# Mutating a minibinder against a Mesorhizobium methyltransferase

The target was an S-adenosyl-L-methionine-dependent methyltransferase from an unclassified Mesorhizobium.

Target sequence: MEDASPSRTALRVARLRALHQFSPQAALFRDRCALAILGEAAPNAGELSQEDEHGRRMRLFVASRDRLAEDWLSAAVRRGVRQVVVLGAGLDTFALRNPYPDLAVFEVDHPATQAWKRQRIAEAGLAEPAGAAFVPVDFERQSLAGELAAAGLKTTEPGFFIWLGVVPYLTREAIFATLGYIAGLPGSL

Starting binder sequence: MPEYSDDPKEQLRQFIDNLVLSGLFGVYLYAEDNGMSPEEKEKKLKEWMEFAEEIKKKFLKMIEKKQ

Computed backbone of the complex, before any changes:
Amino acid sequence: MEDASPSRTALRVARLRALHQFSPQAALFRDRCALAILGEAAPNAGELSQEDEHGRRMRLFVASRDRLAEDWLSAAVRRGVRQVVVLGAGLDTFALRNPYPDLAVFEVDHPATQAWKRQRIAEAGLAEPAGAAFVPVDFERQSLAGELAAAGLKTTEPGFFIWLGVVPYLTREAIFATLGYIAGLPGSL
Amino acid sequence: MPEYSDDPKEQLRQFIDNLVLSGLFGVYLYAEDNGMSPEEKEKKLKEWMEFAEEIKKKFLKMIEKKQ
């Protein structure tokens, strides 16, 4: 039996991000990979024309959130940060568009969602980015700290954390443990 | 959209505010995907906001103690 899954939520968010690329406000957040990663699930410009006000607010919220995160990451990279951790990456495309050759990207997501993303990348003919690590974590059963360390995160160096999704799929204990871990790292944020 | 700040306390506040807003959005999508009634949806959103206040108390207090 399937609950609503992180993959369904990730798909909805990704479609909003892609739909935004057709809008007059596309400059708020341009994403060259947003349509490609969706393949046959991609929206078209006609869907934007049929958007109601609620859908418009949701779409603009996603675009604004993503723009803010990437702007803050840019500022962090200018200060010397060389590691970014994207929690709940879903179908986010920053790793595919990463303009910083020395920035290590750690994408953390539930194993099923991450496997699906990697399948989407392959089917879209996109190369998996050389500077990215895909870190599958079931927050209910695995240690985020342990899995990031195994993937090569250097806890003695600065890191920038972006939290995109997963929150409604986690227990309060998992959320609290994750925040405690981030707050305890030197130079995070 | 808030501007980037070099102040560590303001950065943490903005990170938590963004987490809270992203969580509200995520809870809304979760409730919709599960076919929740308007009453169930409002209850879930209220529970998230109560937890968000708990998060703010703990982590912003930690930053203030470092001052």

All structures and outcomes described here were predicted by computer, and none was tested experimentally.

## 1. Y30K

Y30K, in the binder's first helix, was expected to raise affinity greatly. Tyr30 had rested against the target's Tyr169. Lys30 kept that contact and reached further, forming a salt bridge with the target's Asp3 and a hydrogen bond to the backbone of Pro168. Lysine probably suited the site because its carbon chain could pack while its charged tip found polar partners. This candidate became the baseline.

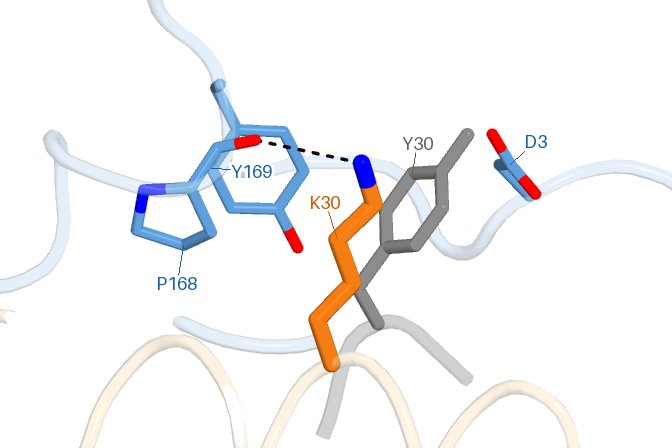
Y30K beside target Asp3, Pro168 and Tyr169, with the old side chain gray, the new one orange and target residues blue. Dashes in these pictures mark polar contacts in a single prediction; a bond that most other predictions lack is treated as absent in the text.

## 2. W48M

The verdict on W48M was likely much worse binding. In the binder's second helix, both Trp48 and Met48 touched the target's Val167, but the binder's Lys30 lost its packing against nearby Pro168. A slender methionine may have supported this region less well than a broad, rigid ring. Trp48 stayed.

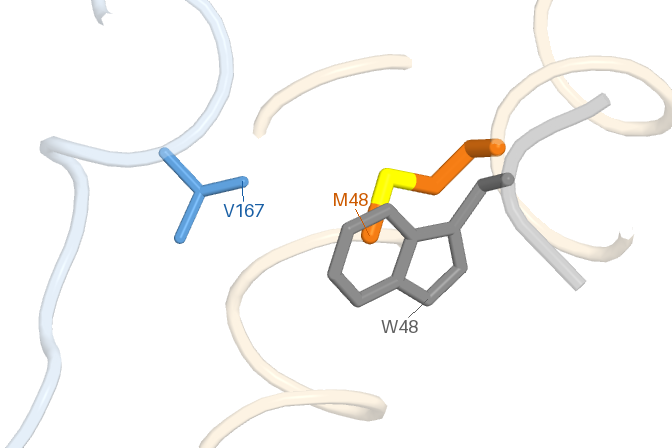
W48M beside target Val167.

## 3. S5A

Next to the baseline, S5A was predicted to bind equally well. Ser5, in the binder's opening loop, had only grazed the target's Arg79, and alanine found no lasting partner. The hydroxyl appeared dispensable, but the mutation was not kept.

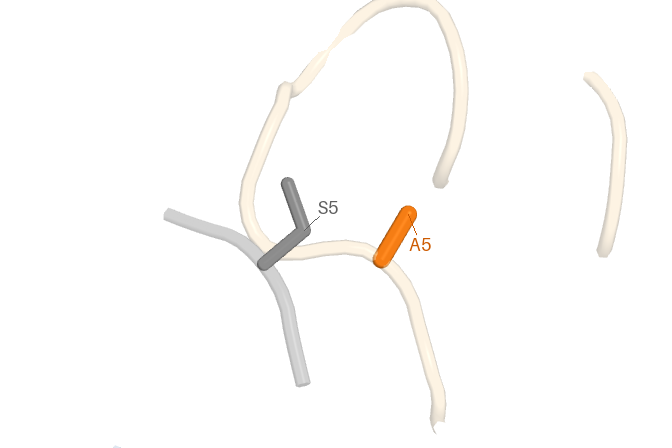
S5A, with no target residue near enough to show.

## 4. L21V/G26E

L21V/G26E was expected to lower affinity sharply, and the complex could not be modelled with confidence. In the binder's first helix, Leu21 had lain against the target's Phe61, while Gly26 just brushed Pro168. A charged side chain may not have fitted where glycine had none, but this candidate could not separate the two mutations. Both were dropped.

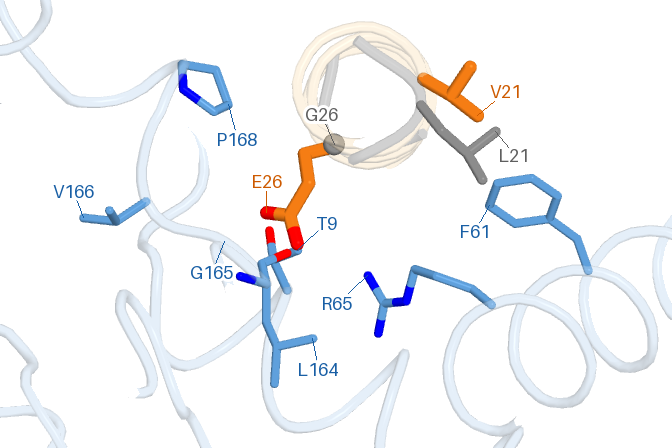
L21V/G26E amid target residues including Phe61, Arg65, Leu164 and Pro168.

## 5. Y4F/D17E

For Y4F/D17E, the forecast was little change in binding. The binder's loop residue Tyr4 had leaned on the target's Ala75 and Arg78, whereas Phe4 settled against Leu68, Asp71 and Trp72, apparently trading one surface for a comparable one. In the binder's first helix, Asp17 had scarcely reached target Trp72, and Glu17 held no contact. The baseline stood.

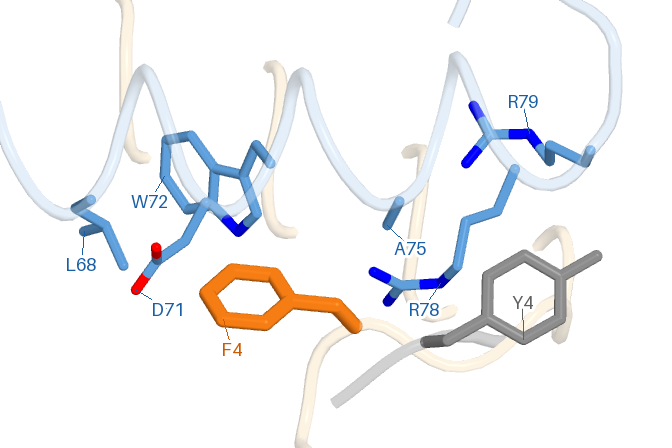
Y4F near target Leu68, Asp71, Trp72, Ala75 and Arg78.

## 6. E54P

Compared with the baseline, E54P was predicted to bind far worse, and no reliable bound arrangement emerged. Glu54, in the binder's second helix, had formed a salt bridge with the target's Arg172 and packed against Phe176. Proline removed the charge and, lacking a backbone NH, probably disrupted the helix too. It was discarded.

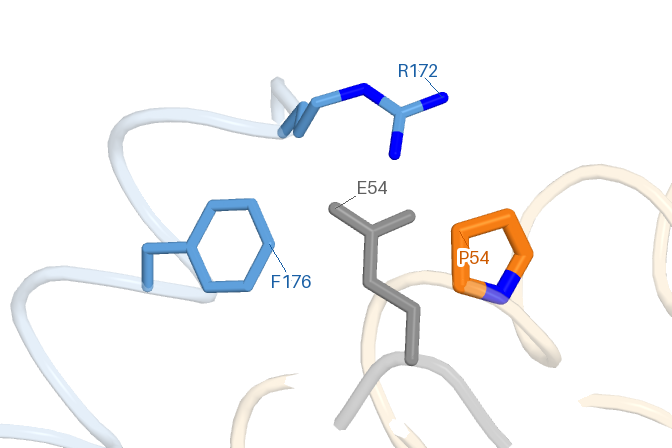
E54P near target Arg172 and Phe176.

## 7. P2E

P2E was expected to leave affinity intact. Pro2, at the binder's N-terminus, had touched the target's Leu68, Asp71 and Trp72, while glutamate made no sustained contact. This tip of the loop evidently contributed little. The baseline was unchanged.

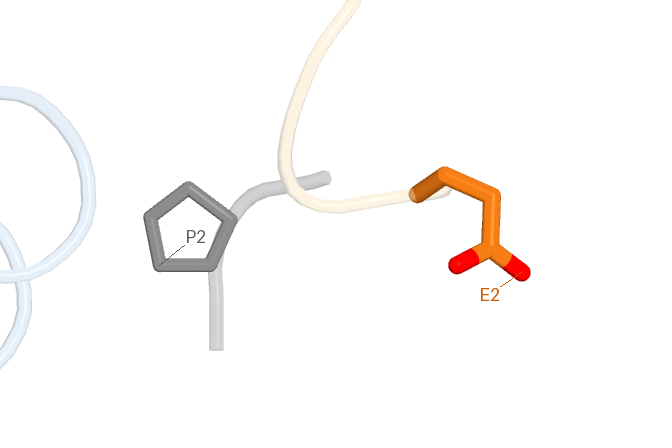
P2E, with the old binder overlaid on the new pose and no target residue near enough to show.

## 8. D33N

D33N came out as likely neutral for binding. Late in the binder's first helix, Asp33 had hydrogen-bonded to the target's Arg8 and Thr9 and formed a salt bridge with Arg12. Asn33 still hydrogen-bonded to Thr9 and Arg12, suggesting that a neutral polar group sufficed. Asp33 was retained.

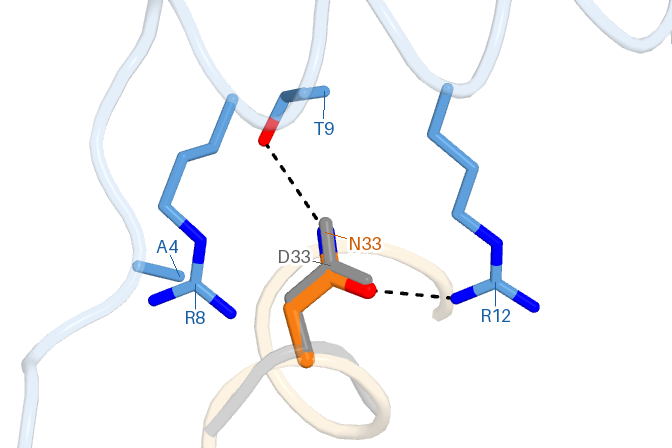
D33N beside target Arg8, Thr9 and Arg12.

## 9. N18Y/E32Q

Against the baseline, N18Y/E32Q was predicted to bind much worse. Both sites lay in the binder's first helix. Asn18 had touched the target's Trp72, and Tyr18 extended this to Arg65, Leu68 and Ala69. Glu32 had paired with the target's Arg12 and contacted His54, whereas Gln32 kept only a hydrogen bond to Arg12. Crowding by the ring or loss of the charge could have been responsible. Neither mutation was kept.

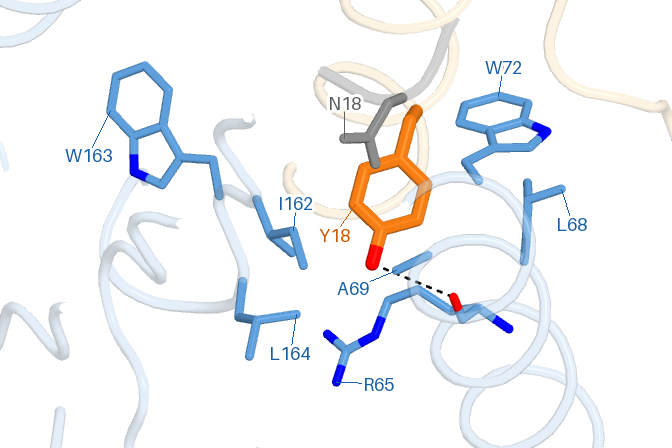
N18Y among target residues including Arg65, Leu68, Ala69 and Trp72.

## 10. N34E

N34E was expected to leave affinity about the same. Asn34, at the end of the binder's first helix, had hydrogen-bonded to the target's Asp3 and the backbone of Ala4. Glutamate gave up these contacts, so they probably counted for little, perhaps because the target's terminal loop was flexible. The baseline remained.

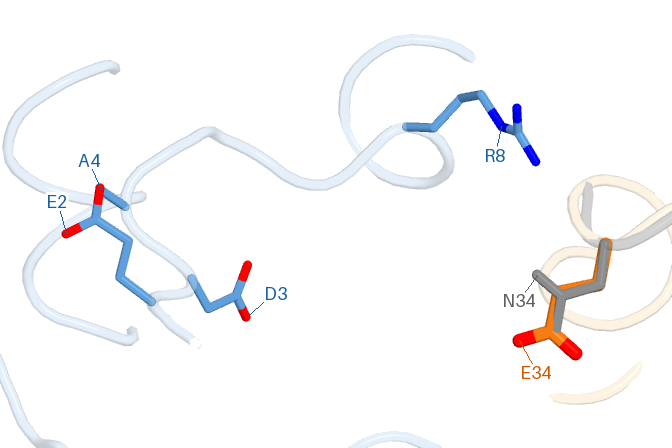
N34E near target Glu2, Asp3, Ala4 and Arg8.

## 11. E54Q

The outlook for E54Q was likely worse binding. The binder's Glu54 had engaged the target's Arg172 and Phe176, but Gln54 only skimmed them. Because glutamine is similar in size and comfortable in a helix, this comparison pointed to the negative charge itself. Glu54 stayed.

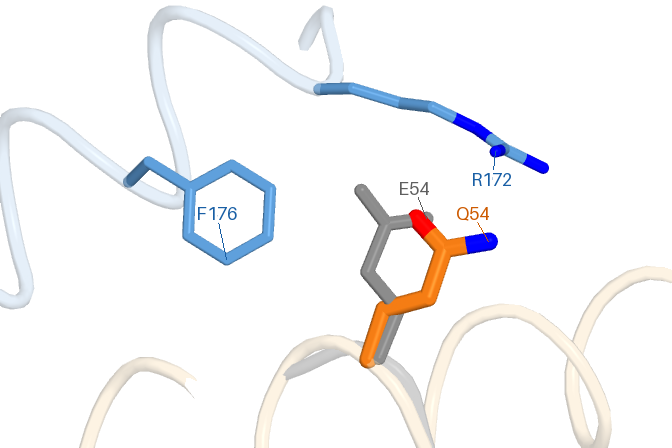
E54Q beside target Arg172 and Phe176.

## 12. L21Y

Relative to the baseline, L21Y was predicted to bind worse. Tyr21 preserved the leucine's contact with the target's Phe61 and added Arg65, while the binder's opening loop shifted. The larger ring may have disturbed the seating of the first helix despite touching more of the target. It was not adopted.

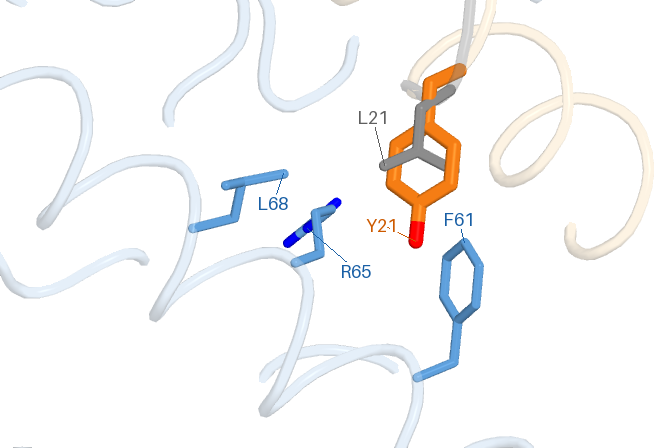
L21Y near target Phe61, Arg65 and Leu68.

## 13. F51W

F51W was expected to lower affinity substantially. Phe51, in the binder's second helix, had nestled against the target's Arg172, Ile175 and Phe176. Tryptophan lost Ile175, and the binder's Glu54 slipped off Phe176. The site seemed too snug for a double ring, and Phe51 was kept.

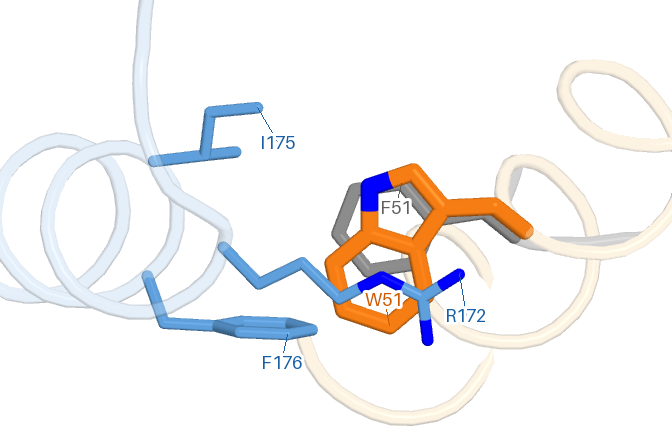
F51W beside target Arg172, Ile175 and Phe176.

## 14. Y28F

For Y28F, the prediction was essentially no change in binding. From the binder's first helix, tyrosine and phenylalanine both lay against the target's His54 and Met58, so the ring apparently served without its hydroxyl. The baseline held.

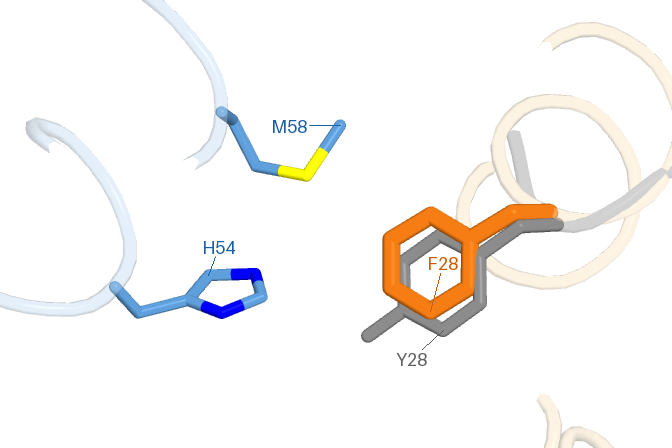
Y28F beside target His54 and Met58.

## 15. L29Y

Next to the baseline, L29Y was predicted to bind less well. Leu29, in the binder's first helix, had fitted against the target's Thr9 and Arg12, but tyrosine retained only Arg12. The binder's Ser22 also lost its hold on target Trp163 and Leu164, suggesting that the extra bulk displaced the helix. Leu29 stayed.

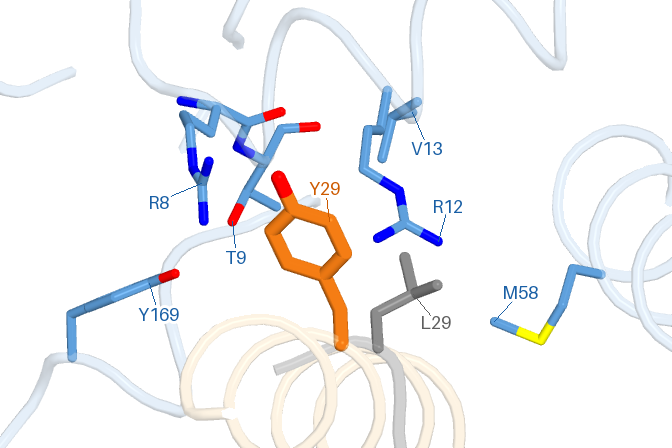
L29Y among target residues including Thr9, Arg12 and Val13.

## 16. I16L

I16L was expected to raise affinity. Neither residue at this position in the binder's first helix made lasting contact with the target. The binder's Phe15 gained packing against target Trp163, but it had also done so in neutral and poorer candidates, so the contacts did not explain the result. Leucine's greater preference for helices may have helped. This candidate became the baseline.

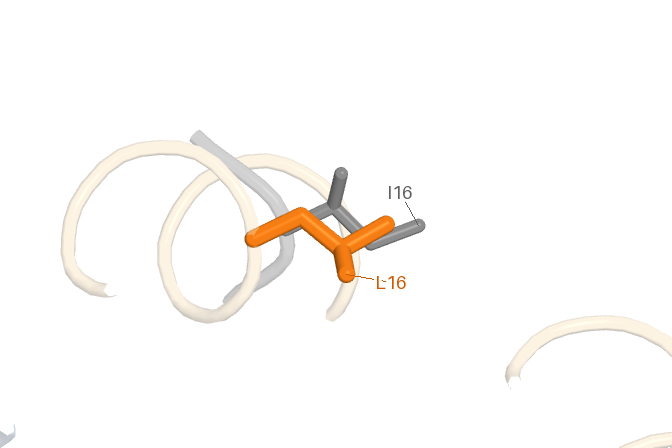
I16L, with no target residue near enough to show.

## 17. Y4L/N18L

The verdict on Y4L/N18L was likely better binding. The binder's Tyr4 had contacted the target's Ala75 and Arg78. Leu4 instead tucked against Trp72, Ala75, Ala76 and Phe160, with a hydrogen bond from its backbone to Arg79. The binder's Asn18 had touched target Trp72 and Trp163, hydrogen-bonding to the latter's backbone, whereas Leu18 packed against Ala69, Trp72 and Leu164. The leucines plausibly suited the hydrophobic surface around Trp72, although neither was tested alone. Both entered the baseline.

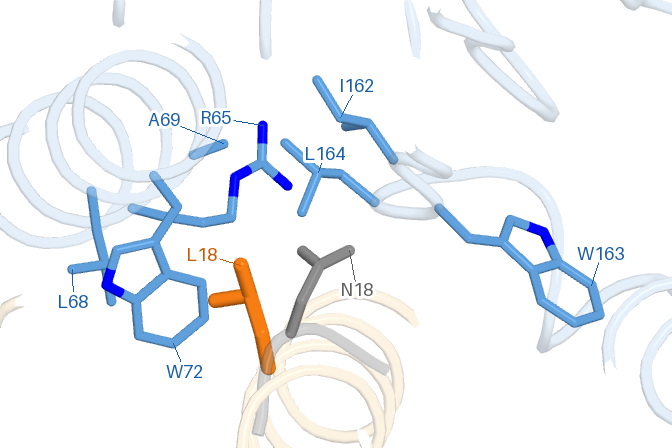
N18L among target residues including Ala69, Trp72, Trp163 and Leu164.

## 18. L19V/L21V

Compared with the baseline, L19V/L21V was predicted to bind about equally well. In the binder's first helix, Val19 still met the target's Trp163 and Val21 still met Phe61, as the leucines had. This tolerance made G26E the likelier cause of the loss in candidate 4, although the surrounding sequence differed. The valines were not carried forward.

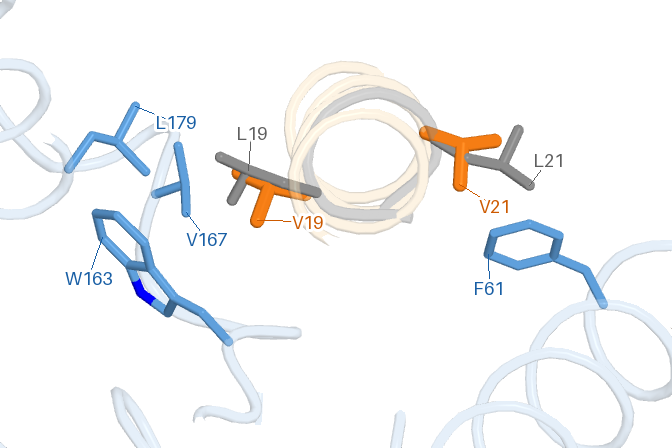
L19V/L21V near target Phe61, Trp163, Val167 and Leu179.

## The final design

The best design was candidate 17, carrying Y4L/I16L/N18L/Y30K. Its interface was modelled with confidence, and it was predicted to bind far better than the starting design.

Final binder sequence: MPELSDDPKEQLRQFLDLLVLSGLFGVYLKAEDNGMSPEEKEKKLKEWMEFAEEIKKKFLKMIEKKQ

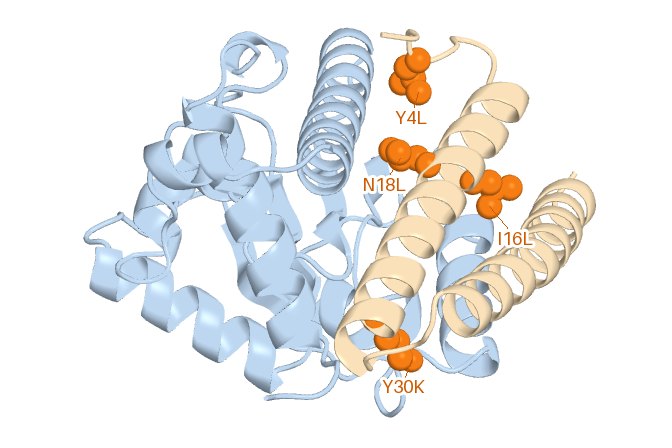
The final complex, with the target pale blue, the binder pale orange and the side chains that differ from the start as orange spheres.

## What the target wanted

The predictions favored closely fitted hydrophobic side chains. Binder Leu4 and Leu18, introduced together, flanked the target's Trp72. Binder position 21 accepted leucine or, alongside L19V, valine against target Phe61. Binder Trp48 was preferred beside target Val167, and binder Phe51 beside target Ile175 and Phe176. Leucine was also favored at binder position 16, apparently indirectly. Binder Phe15, Phe25 and Phe59 contributed further packing but were never varied.

The predictions also favored two particular charges: lysine at binder position 30, near the target's Asp3, Pro168 and Tyr169, and glutamate at position 54, opposite the target's Arg172. Binder positions 2, 5, 28, 33 and 34 tolerated the mutations tried.

The changes to avoid, by these predictions, were larger rings at binder positions 21, 29 and 51, methionine at 48, and glutamine or especially proline at 54. Glutamate at 26 and the N18Y/E32Q pair were also disfavored, with less certainty about the individual mutations. Overall, the predictions rewarded side chains that fitted their sites more than those that simply touched more of the target.